The starting design is a 63-residue helical minibinder modelled against an HTH-type transcriptional regulator from Bacteroidota. Its second helix lies along a largely hydrophobic surface formed by several target helices, while its first helix touches the target's C-terminal end.

Target sequence: MTYEEGKQKFVQTWGTLGSTWGINRTMAQIHALLLISPRPLCGDEIMEELQISRGNANMNIRALVDWGLVRKEIIAGDRRDFYSAEKDTYRVMLQIMKERRRRELAPVVGALDELRAAPLERSAGESEAEAEEFTKMVHALSDFTQKADQMLEMMIRRDEHWFYGKLMKMLIK

Starting design: SPPLEVARRLLRTSRRFAAETARIRRDPRAGLLGSVRARLLQIGSHFAFDLAIIVLEFYRRSQ

Predicted structure:
């Protein structure tokens, strides 16, 4: 397998896996390209390699920078913007988990907290049993979600050795 | 080995959560609480996958 064949396979595979993680396919492909690149790439090089528009590239590169997966590099004597990816797999996954917590989990925590705090107003015709079951389920989901969020925050804040140790203890035993 | 077994369990969990998410979203009777449950399972599927990758990375480093 040639280098070019391996690169294309990696970029396509990462694009598919990124979609599974809830990441835009193009965003994942740009990330993959930067992960395997031995040097920073400018926007034009990314556009050419992936055959995408300037707008598509700019939007997704900005998202990658905002997620902390990619950083902008300044190269002396070159006024183009260059980009590089974080290469440490643990740090990559930690940034993905941080962003997933912010974008996916936090809104659900907030919504469940609001439902839990607001008394259910029964309209005419709703049974006491229906109202009780709804309230019970909201409380259970809110409690679980809050505990999951607290555990996730702790794992994100701690160093990688603590993270791994905690994870193994929780899931082996 | 324990780290590989943990990773396998996490990947299996991720796949189960994704499948259950899809099942709930196809069910016209799921309602509001069903939609919330599907969203949480989807989120859980994503985190379970993330954790599996982290476990595999730490296992790789220990070799």
């Amino acid at each position: 397998m040639t280098y070019e064949e391996g690169k294309q396979k990696f970029v396509q595979t990462w694009g598919t896996l990124g979609s599974t993680w809830g990441i835009n396919r193009t965003m994942a492909q740009i990330h993959a390209l930067l992960l395997i690149s031995p040097r920073p790439l400018c926007g034009d090089e990314i556009m050419e390699e992936l055959q995408i528009s300037r707008g598509n590239a700019n939007m997704n590169i900005r998202a990658l920078v905002d997620w902390g997966l990619v950083r902008k590099e300044i190269i002396a004597g070159d006024r183009r913007d260059f980009y590089s990816a974080e290469k440490d797999t643990y740090r990559v996954m930690l940034q993905i988990m941080k962003e997933r917590r912010r974008r996916e989990l936090a809104p659900v925590v907030g919504a469940l907290d609001e439902l839990r705090a607001a008394p259910l107003e029964r309209s005419a015709g709703e049974s006491e049993a229906e109202a009780e079951e709804f309230t019970k389920m909201v409380h259970a989901l809110s409690d679980f979600t809050q505990k999951a969020d607290q555990m996730l925050e702790m794992m994100i804040r701690r160093d990688e050795h603590w993270f791994y140790g905690k994870l193994m203890k929780m899931l082996i035993k | 080995s324990p780290p590989l077994e943990v990773a396998r369990r996490l990947l299996r969990t991720s796949r189960r959560f994704a499948a259950e998410t899809a099942r709930i979203r196809r069910d016209p009777r799921a309602g509001l609480l069903g939609s919330v449950r599907a969203r949480l399972l989807q989120i859980g599927s994503h985190f379970a996958f993330d954790l599996a990758i982290i476990v595999l990375e730490f296992y790789r480093r220990s070799q």

All structures and binding outcomes here are computed, and none is an experimental measurement.

At the centre of the starting interface, binder His46, Phe47 and Asp50 surround target Arg100, with Asp50 forming a salt bridge to it. Further along, binder Leu51, Ile54 and Phe58 cover a patch that includes target Tyr90, Met93, Phe163 and Tyr164. Every mutation below is in the binder, and each trial is made from, and compared with, the best design so far.

The first trial is His46Ile + Phe47Tyr + Glu57Asp, and predicted affinity falls sharply. The variant has no reliable placement, so its contacts are unknown. Isoleucine cannot make the hydrogen bonds that His46 makes to target Arg100 and Glu104, a possible cost, but the mutations cannot be judged separately.

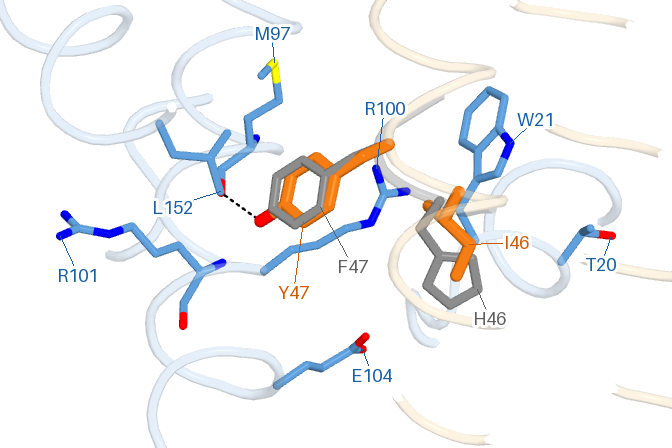
Phe47Tyr and His46Ile near target Trp21, Met97, Arg100 and Glu104, with old side chains in gray, new ones in orange and target residues in blue. These views use one predicted model apiece and draw its polar contacts as dashes; the text follows the consensus of the predictions, so the two can differ.

With Leu33Thr + Asp50Tyr + Glu57Tyr, predicted affinity falls steeply. The smaller Thr33 keeps target Met137 but loses Phe134. Tyr50 trades the salt bridge to target Arg100 for a hydrogen bond and adds packing on Ile96. Tyr57 reaches target Asp88 and Tyr90, while binder Arg61 loses its salt bridge to Asp88. Any of these changes could contribute.

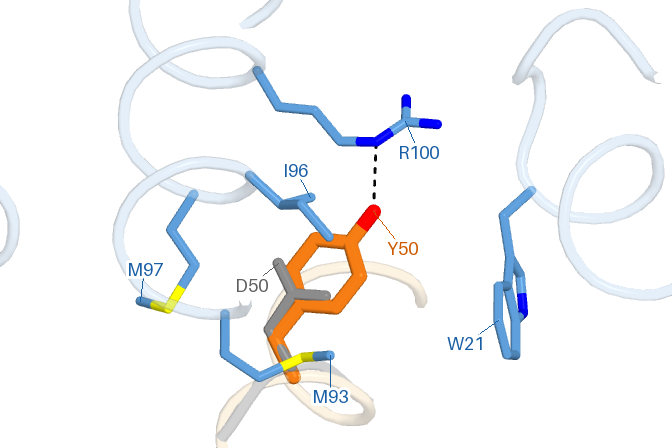
Asp50Tyr beside target Met93, Ile96, Met97 and Arg100.

Pro3Met + Phe47Gln + Phe49Lys brings a large fall in predicted affinity, and no dependable binding mode emerges. Binder Phe47 rests against target Met97 and Leu152, and Phe49 against target Trp21, so replacing both rings with polar side chains plausibly removes useful hydrophobic packing.

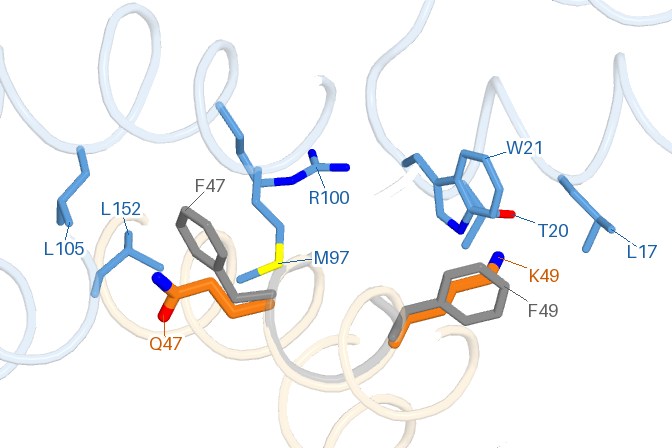
Phe47Gln and Phe49Lys, laid onto the earlier design's pose, near target Trp21, Met97 and Leu152.

Next comes Pro3Glu, and predicted affinity rises. In the first helix, proline touches only target Met168. Glutamate keeps that contact and also packs against and hydrogen-bonds to target Tyr164, while binder Phe58 gains target Phe163. The longer, polar side chain appears to suit this edge of the site, and Glu3 is carried forward.

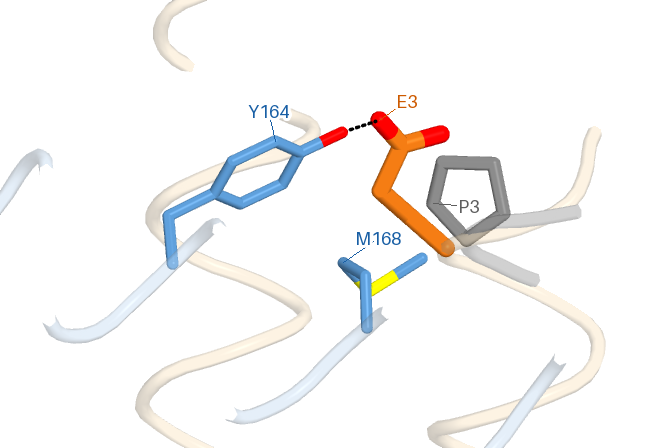
Pro3Glu with target Tyr164 and Met168.

Under His46Gln + Phe47Leu + Phe58Arg, predicted affinity falls a long way. Three rings leave the interface together, including the one covering target Tyr90, Phe163 and Tyr164. The variant cannot be placed with confidence, so contacts do not show which loss matters.

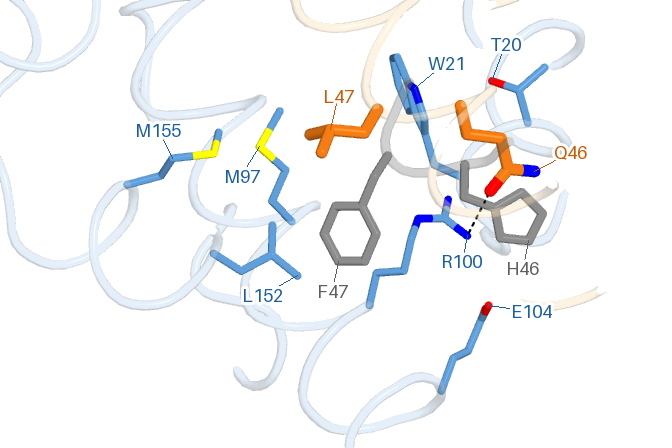
Phe47Leu and His46Gln near target Trp21, Met97, Arg100 and Leu152.

Phe58Arg is then tried alone, and predicted affinity falls. Arginine forms a salt bridge with target Glu160 and stays against Tyr164, but gives up Tyr90 and Phe163. Binder Glu3 also loses its hold on target Tyr164. In this background, the new charge pair seems not to repay those losses.

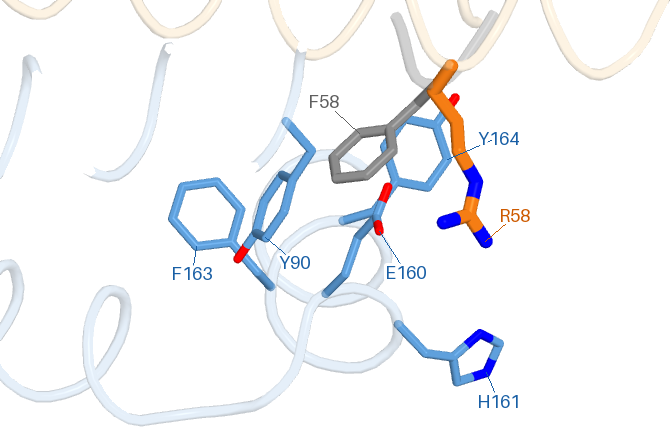
Phe58Arg among target Tyr90, Glu160, Phe163 and Tyr164.

With Gln42Ser + Asp50Tyr + Ile53Leu, predicted affinity rises. The binder shifts on the target. Gln42 has no stable partner, whereas Ser42 hydrogen-bonds to target Arg100, including through the backbone. Tyr50 leaves that arginine to lie on target Thr89, Val92, Met93 and Ile96, a mostly nonpolar surface suited to a ring, and Leu53 touches target Thr89 instead of Met93. Binder Leu33 and Leu40 gain target Leu141 and Phe144, respectively, although Glu3 loses target Tyr164. All three mutations are kept, with the credit undivided.

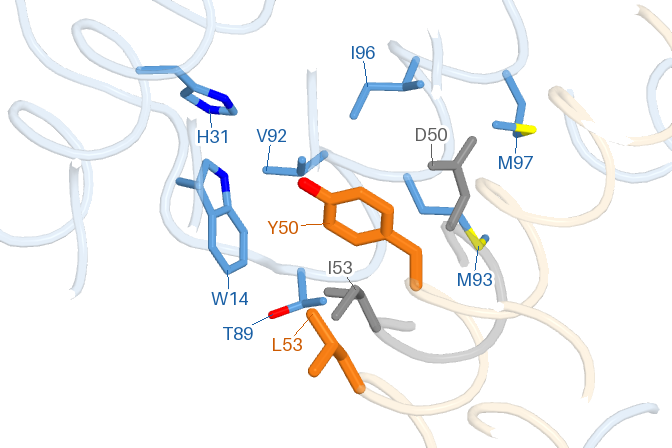
Asp50Tyr and Ile53Leu by target Thr89, Val92, Met93 and Ile96.

His46Gln leaves predicted affinity about level. Like histidine, glutamine packs against target Trp21, Ile96 and Met97 and hydrogen-bonds to Arg100, which suggests that the ring itself is dispensable. The best design so far retains His46.

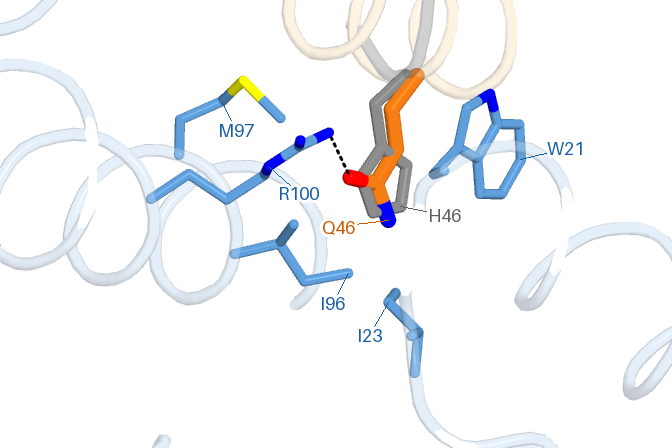
His46Gln with target Trp21, Ile96, Met97 and Arg100.

For Val6Ala + Phe47Tyr + Leu53Ile, predicted affinity falls. Ala6 still touches target Leu171, but the binder moves. Tyr47 hydrogen-bonds to the target backbone at Met97 and Arg101, abandoning the phenylalanine's contacts with Met93 and Met155, and Ile53 returns to target Met93. The packing on target Leu141 and Phe144 gained in the earlier shift disappears, which may outweigh the new hydrogen bonds.

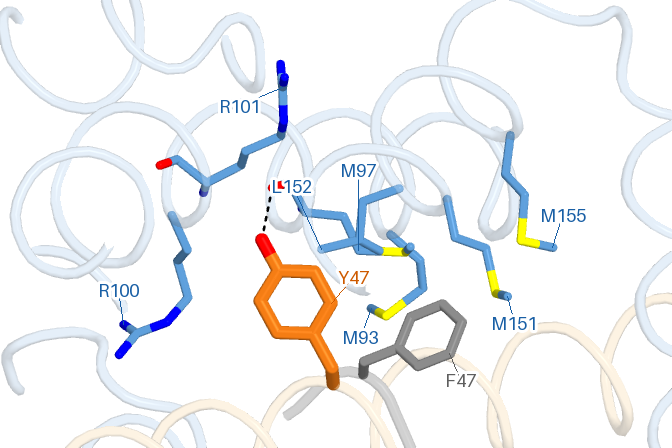
Phe47Tyr near target Met93, Met97, Arg101 and Met155.

Glu3Leu + Leu33Tyr + Ile43Gln makes predicted affinity fall heavily, leaving no trustworthy pose. Binder Leu33 sits against target Phe134, Val138 and Leu141, where tyrosine might be too bulky, and Gln43 puts a polar group where isoleucine packs on target Arg100. Neither explanation is tested separately.

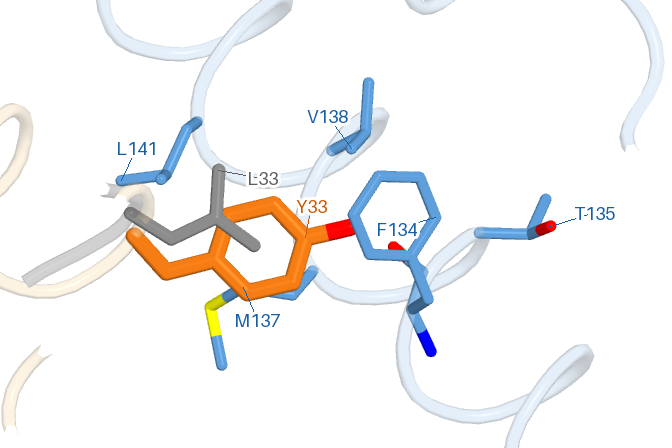
Leu33Tyr, laid onto the earlier design's pose, near target Phe134, Val138 and Leu141.

After Ile54Glu, predicted affinity is essentially unchanged. Glutamate gives up packing on target Thr89, Met93 and Phe163 and comes close to the like-charged Asp88, but it hydrogen-bonds to the target's Tyr164 and to the backbone of Tyr90. Gains and losses may cancel, and Ile54 stays.

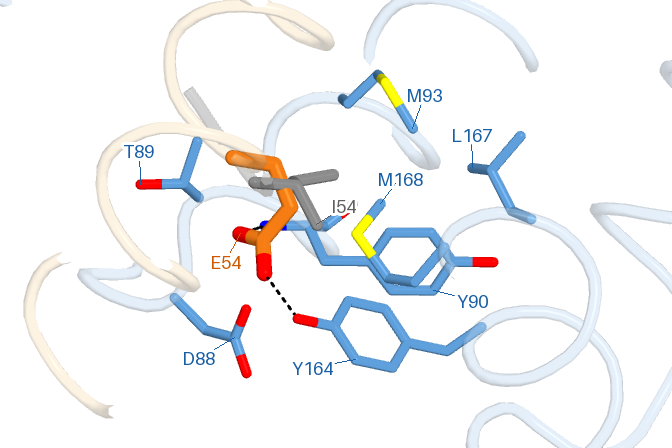
Ile54Glu among target Asp88, Tyr90, Met93 and Tyr164.

Tyr50Asp restores the starting residue, and predicted affinity falls sharply. The salt bridge to target Arg100 returns, but position 50 loses target Thr89, Val92 and Ile96, and the binder shifts, losing contacts with target Leu141 and Phe144. This single change shows that tyrosine matters in the present design, probably by supporting the pose as well as packing locally. Its earlier failure alongside Thr33 and Tyr57 shows that it is not sufficient in every background.

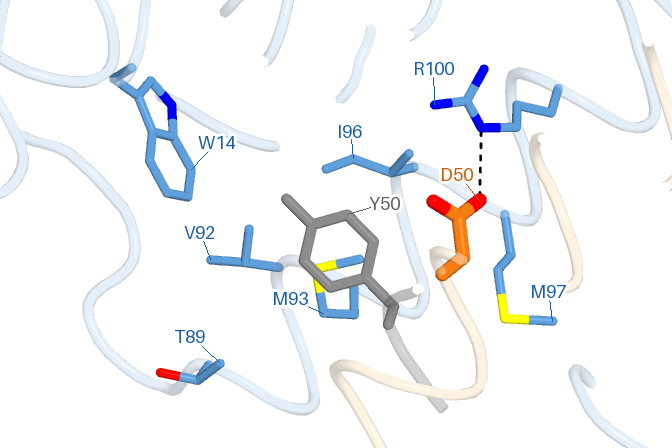
Tyr50Asp with target Thr89, Val92, Ile96 and Arg100.

When Arg39Phe is tried, predicted affinity falls by a wide margin. Phenylalanine keeps the arginine's packing on target Glu104 and Val108 and adds Leu105, while binder Tyr50 loses target Thr89. These modest differences do not explain so large a drop.

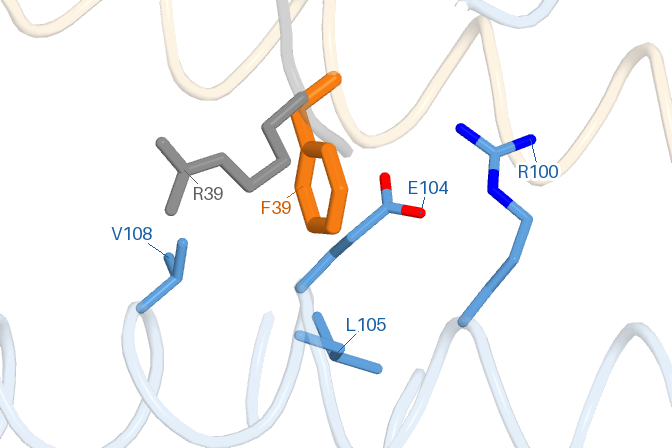
Arg39Phe beside target Glu104, Leu105 and Val108.

With Ser42Val + Ile43Val + Glu57Arg, predicted affinity falls. Val42 touches target Trp21 but lacks the serine's hydrogen bonds to Arg100, and Val43 keeps target Arg100 while adding Glu104. Arg57 exchanges a hydrogen bond to target Thr89 for salt bridges with Asp88 and Glu160. Those apparently do not offset the losses, which also include binder Leu40's contact with target Phe144.

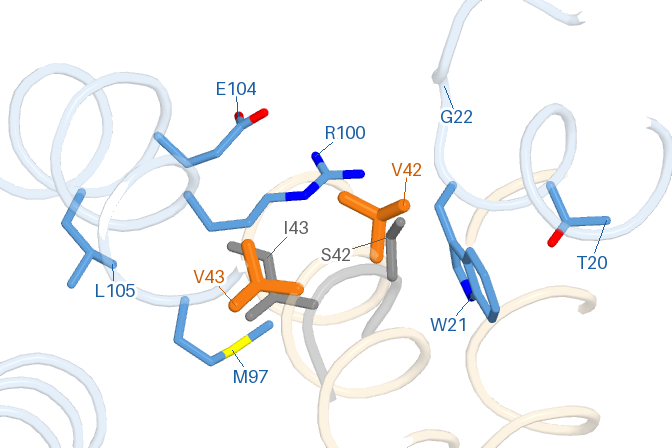
Ile43Val and Ser42Val near target Trp21, Arg100 and Glu104.

Predicted affinity for Leu33Phe + Ser42Asp + Phe49Val falls. The binder shifts, and although Phe33 adds target Met137, Asp42 finds no lasting partner despite a charge complementary to target Arg100. Val49 keeps target Trp21 but no longer reaches Trp14 or Leu17. The lost serine bonds and the smaller side chain at 49 are both plausible causes.

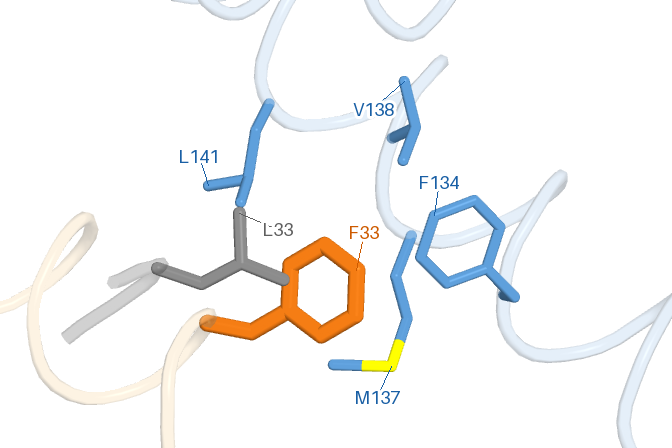
Leu33Phe against target Phe134, Met137, Val138 and Leu141.

Arg39Met + Phe47Leu + Phe58Arg follows, and predicted affinity rises. Met39 touches target Glu104, Leu105 and Val108, just as Phe39 does, so a flexible chain may fit better than a rigid ring. Leu47 preserves the packing on target Met93, Met97 and Met155. Arg58 drops target Met168, keeps Tyr164 and forms a salt bridge with Glu160, while the first helix gains contacts with target Met168 and Leu171.

Leu47 and Arg58 both appear in earlier losing variants, before the pose changed. The shift may have made them acceptable, or Met39 may compensate for them. All three are carried forward.

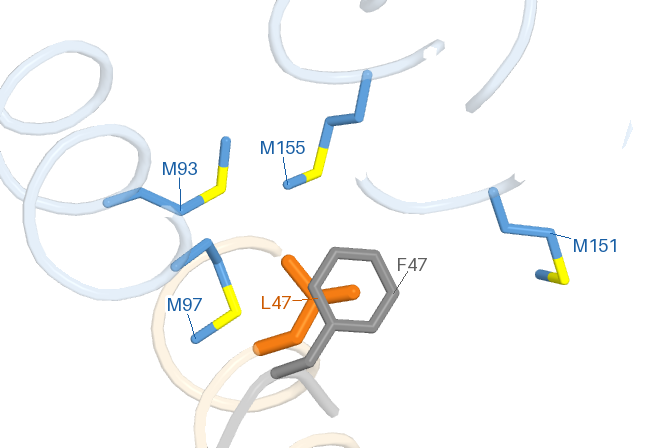
Phe47Leu among target Met93, Met97 and Met155.

In this background, His46Gln leaves predicted affinity much the same. Glutamine loses target Ile23 but keeps Trp21, Ile96, Met97 and the hydrogen bond to Arg100. It again seems an adequate substitute, and His46 remains.

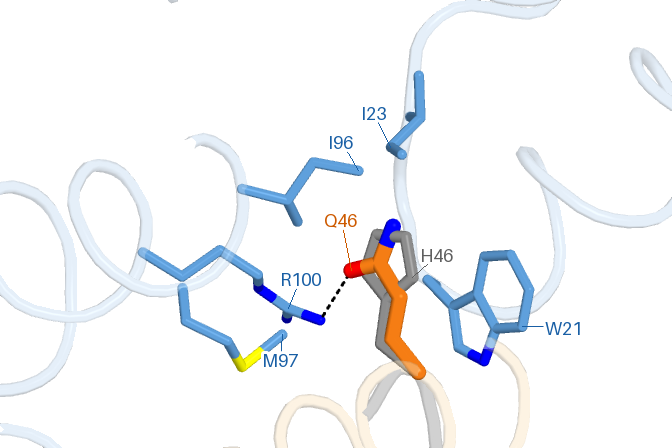
His46Gln near target Trp21, Ile23, Ile96 and Arg100.

The best design overall carries Pro3Glu + Arg39Met + Gln42Ser + Phe47Leu + Asp50Tyr + Ile53Leu + Phe58Arg. Its predicted affinity is far above that of the start, and its interface is modelled with confidence, although Glu3 no longer makes a steady target contact.

Final design: SPELEVARRLLRTSRRFAAETARIRRDPRAGLLGSVRAMLLSIGSHLAFYLALIVLERYRRSQ

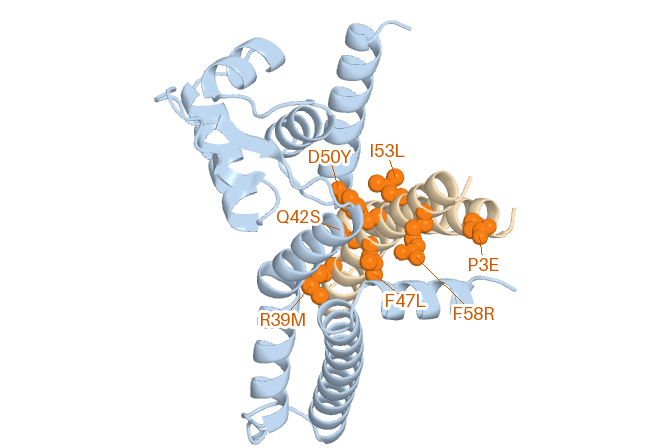
The whole final complex, with the target in pale blue, the binder in pale orange and side chains that differ from the start as orange spheres.

For this target, the predictions favor a long helix with a hydrophobic face and a few well-placed polar groups. The clearest preference is for tyrosine at binder position 50, lying on target Val92, Met93 and Ile96. Around it, the best design has leucine at 47 against the target's methionines, phenylalanine at 49 against target Trp14, Leu17 and Trp21, and aliphatic residues at 51, 53 and 54, though glutamate is tolerated at 54. Target Arg100 is met by hydrogen bonds from serine at 42 and histidine or glutamine at 46. Methionine at 39 and leucines at 33 and 40 extend the packing to target Leu105, Leu141 and Phe144, while binder Val6, Arg9 and Leu10 hold target Leu171. Arginine at 58 can pair with target Glu160, but is favored only together with other mutations.

The predictions argue most directly against aspartate at 50 and phenylalanine at 39. Less certainly, since these come only in combinations, they disfavor tyrosine or glutamine at 47, loss of the ring at 49, and replacement of Leu33 or Ser42. A new salt bridge that costs hydrophobic packing is not, by itself, expected to improve binding.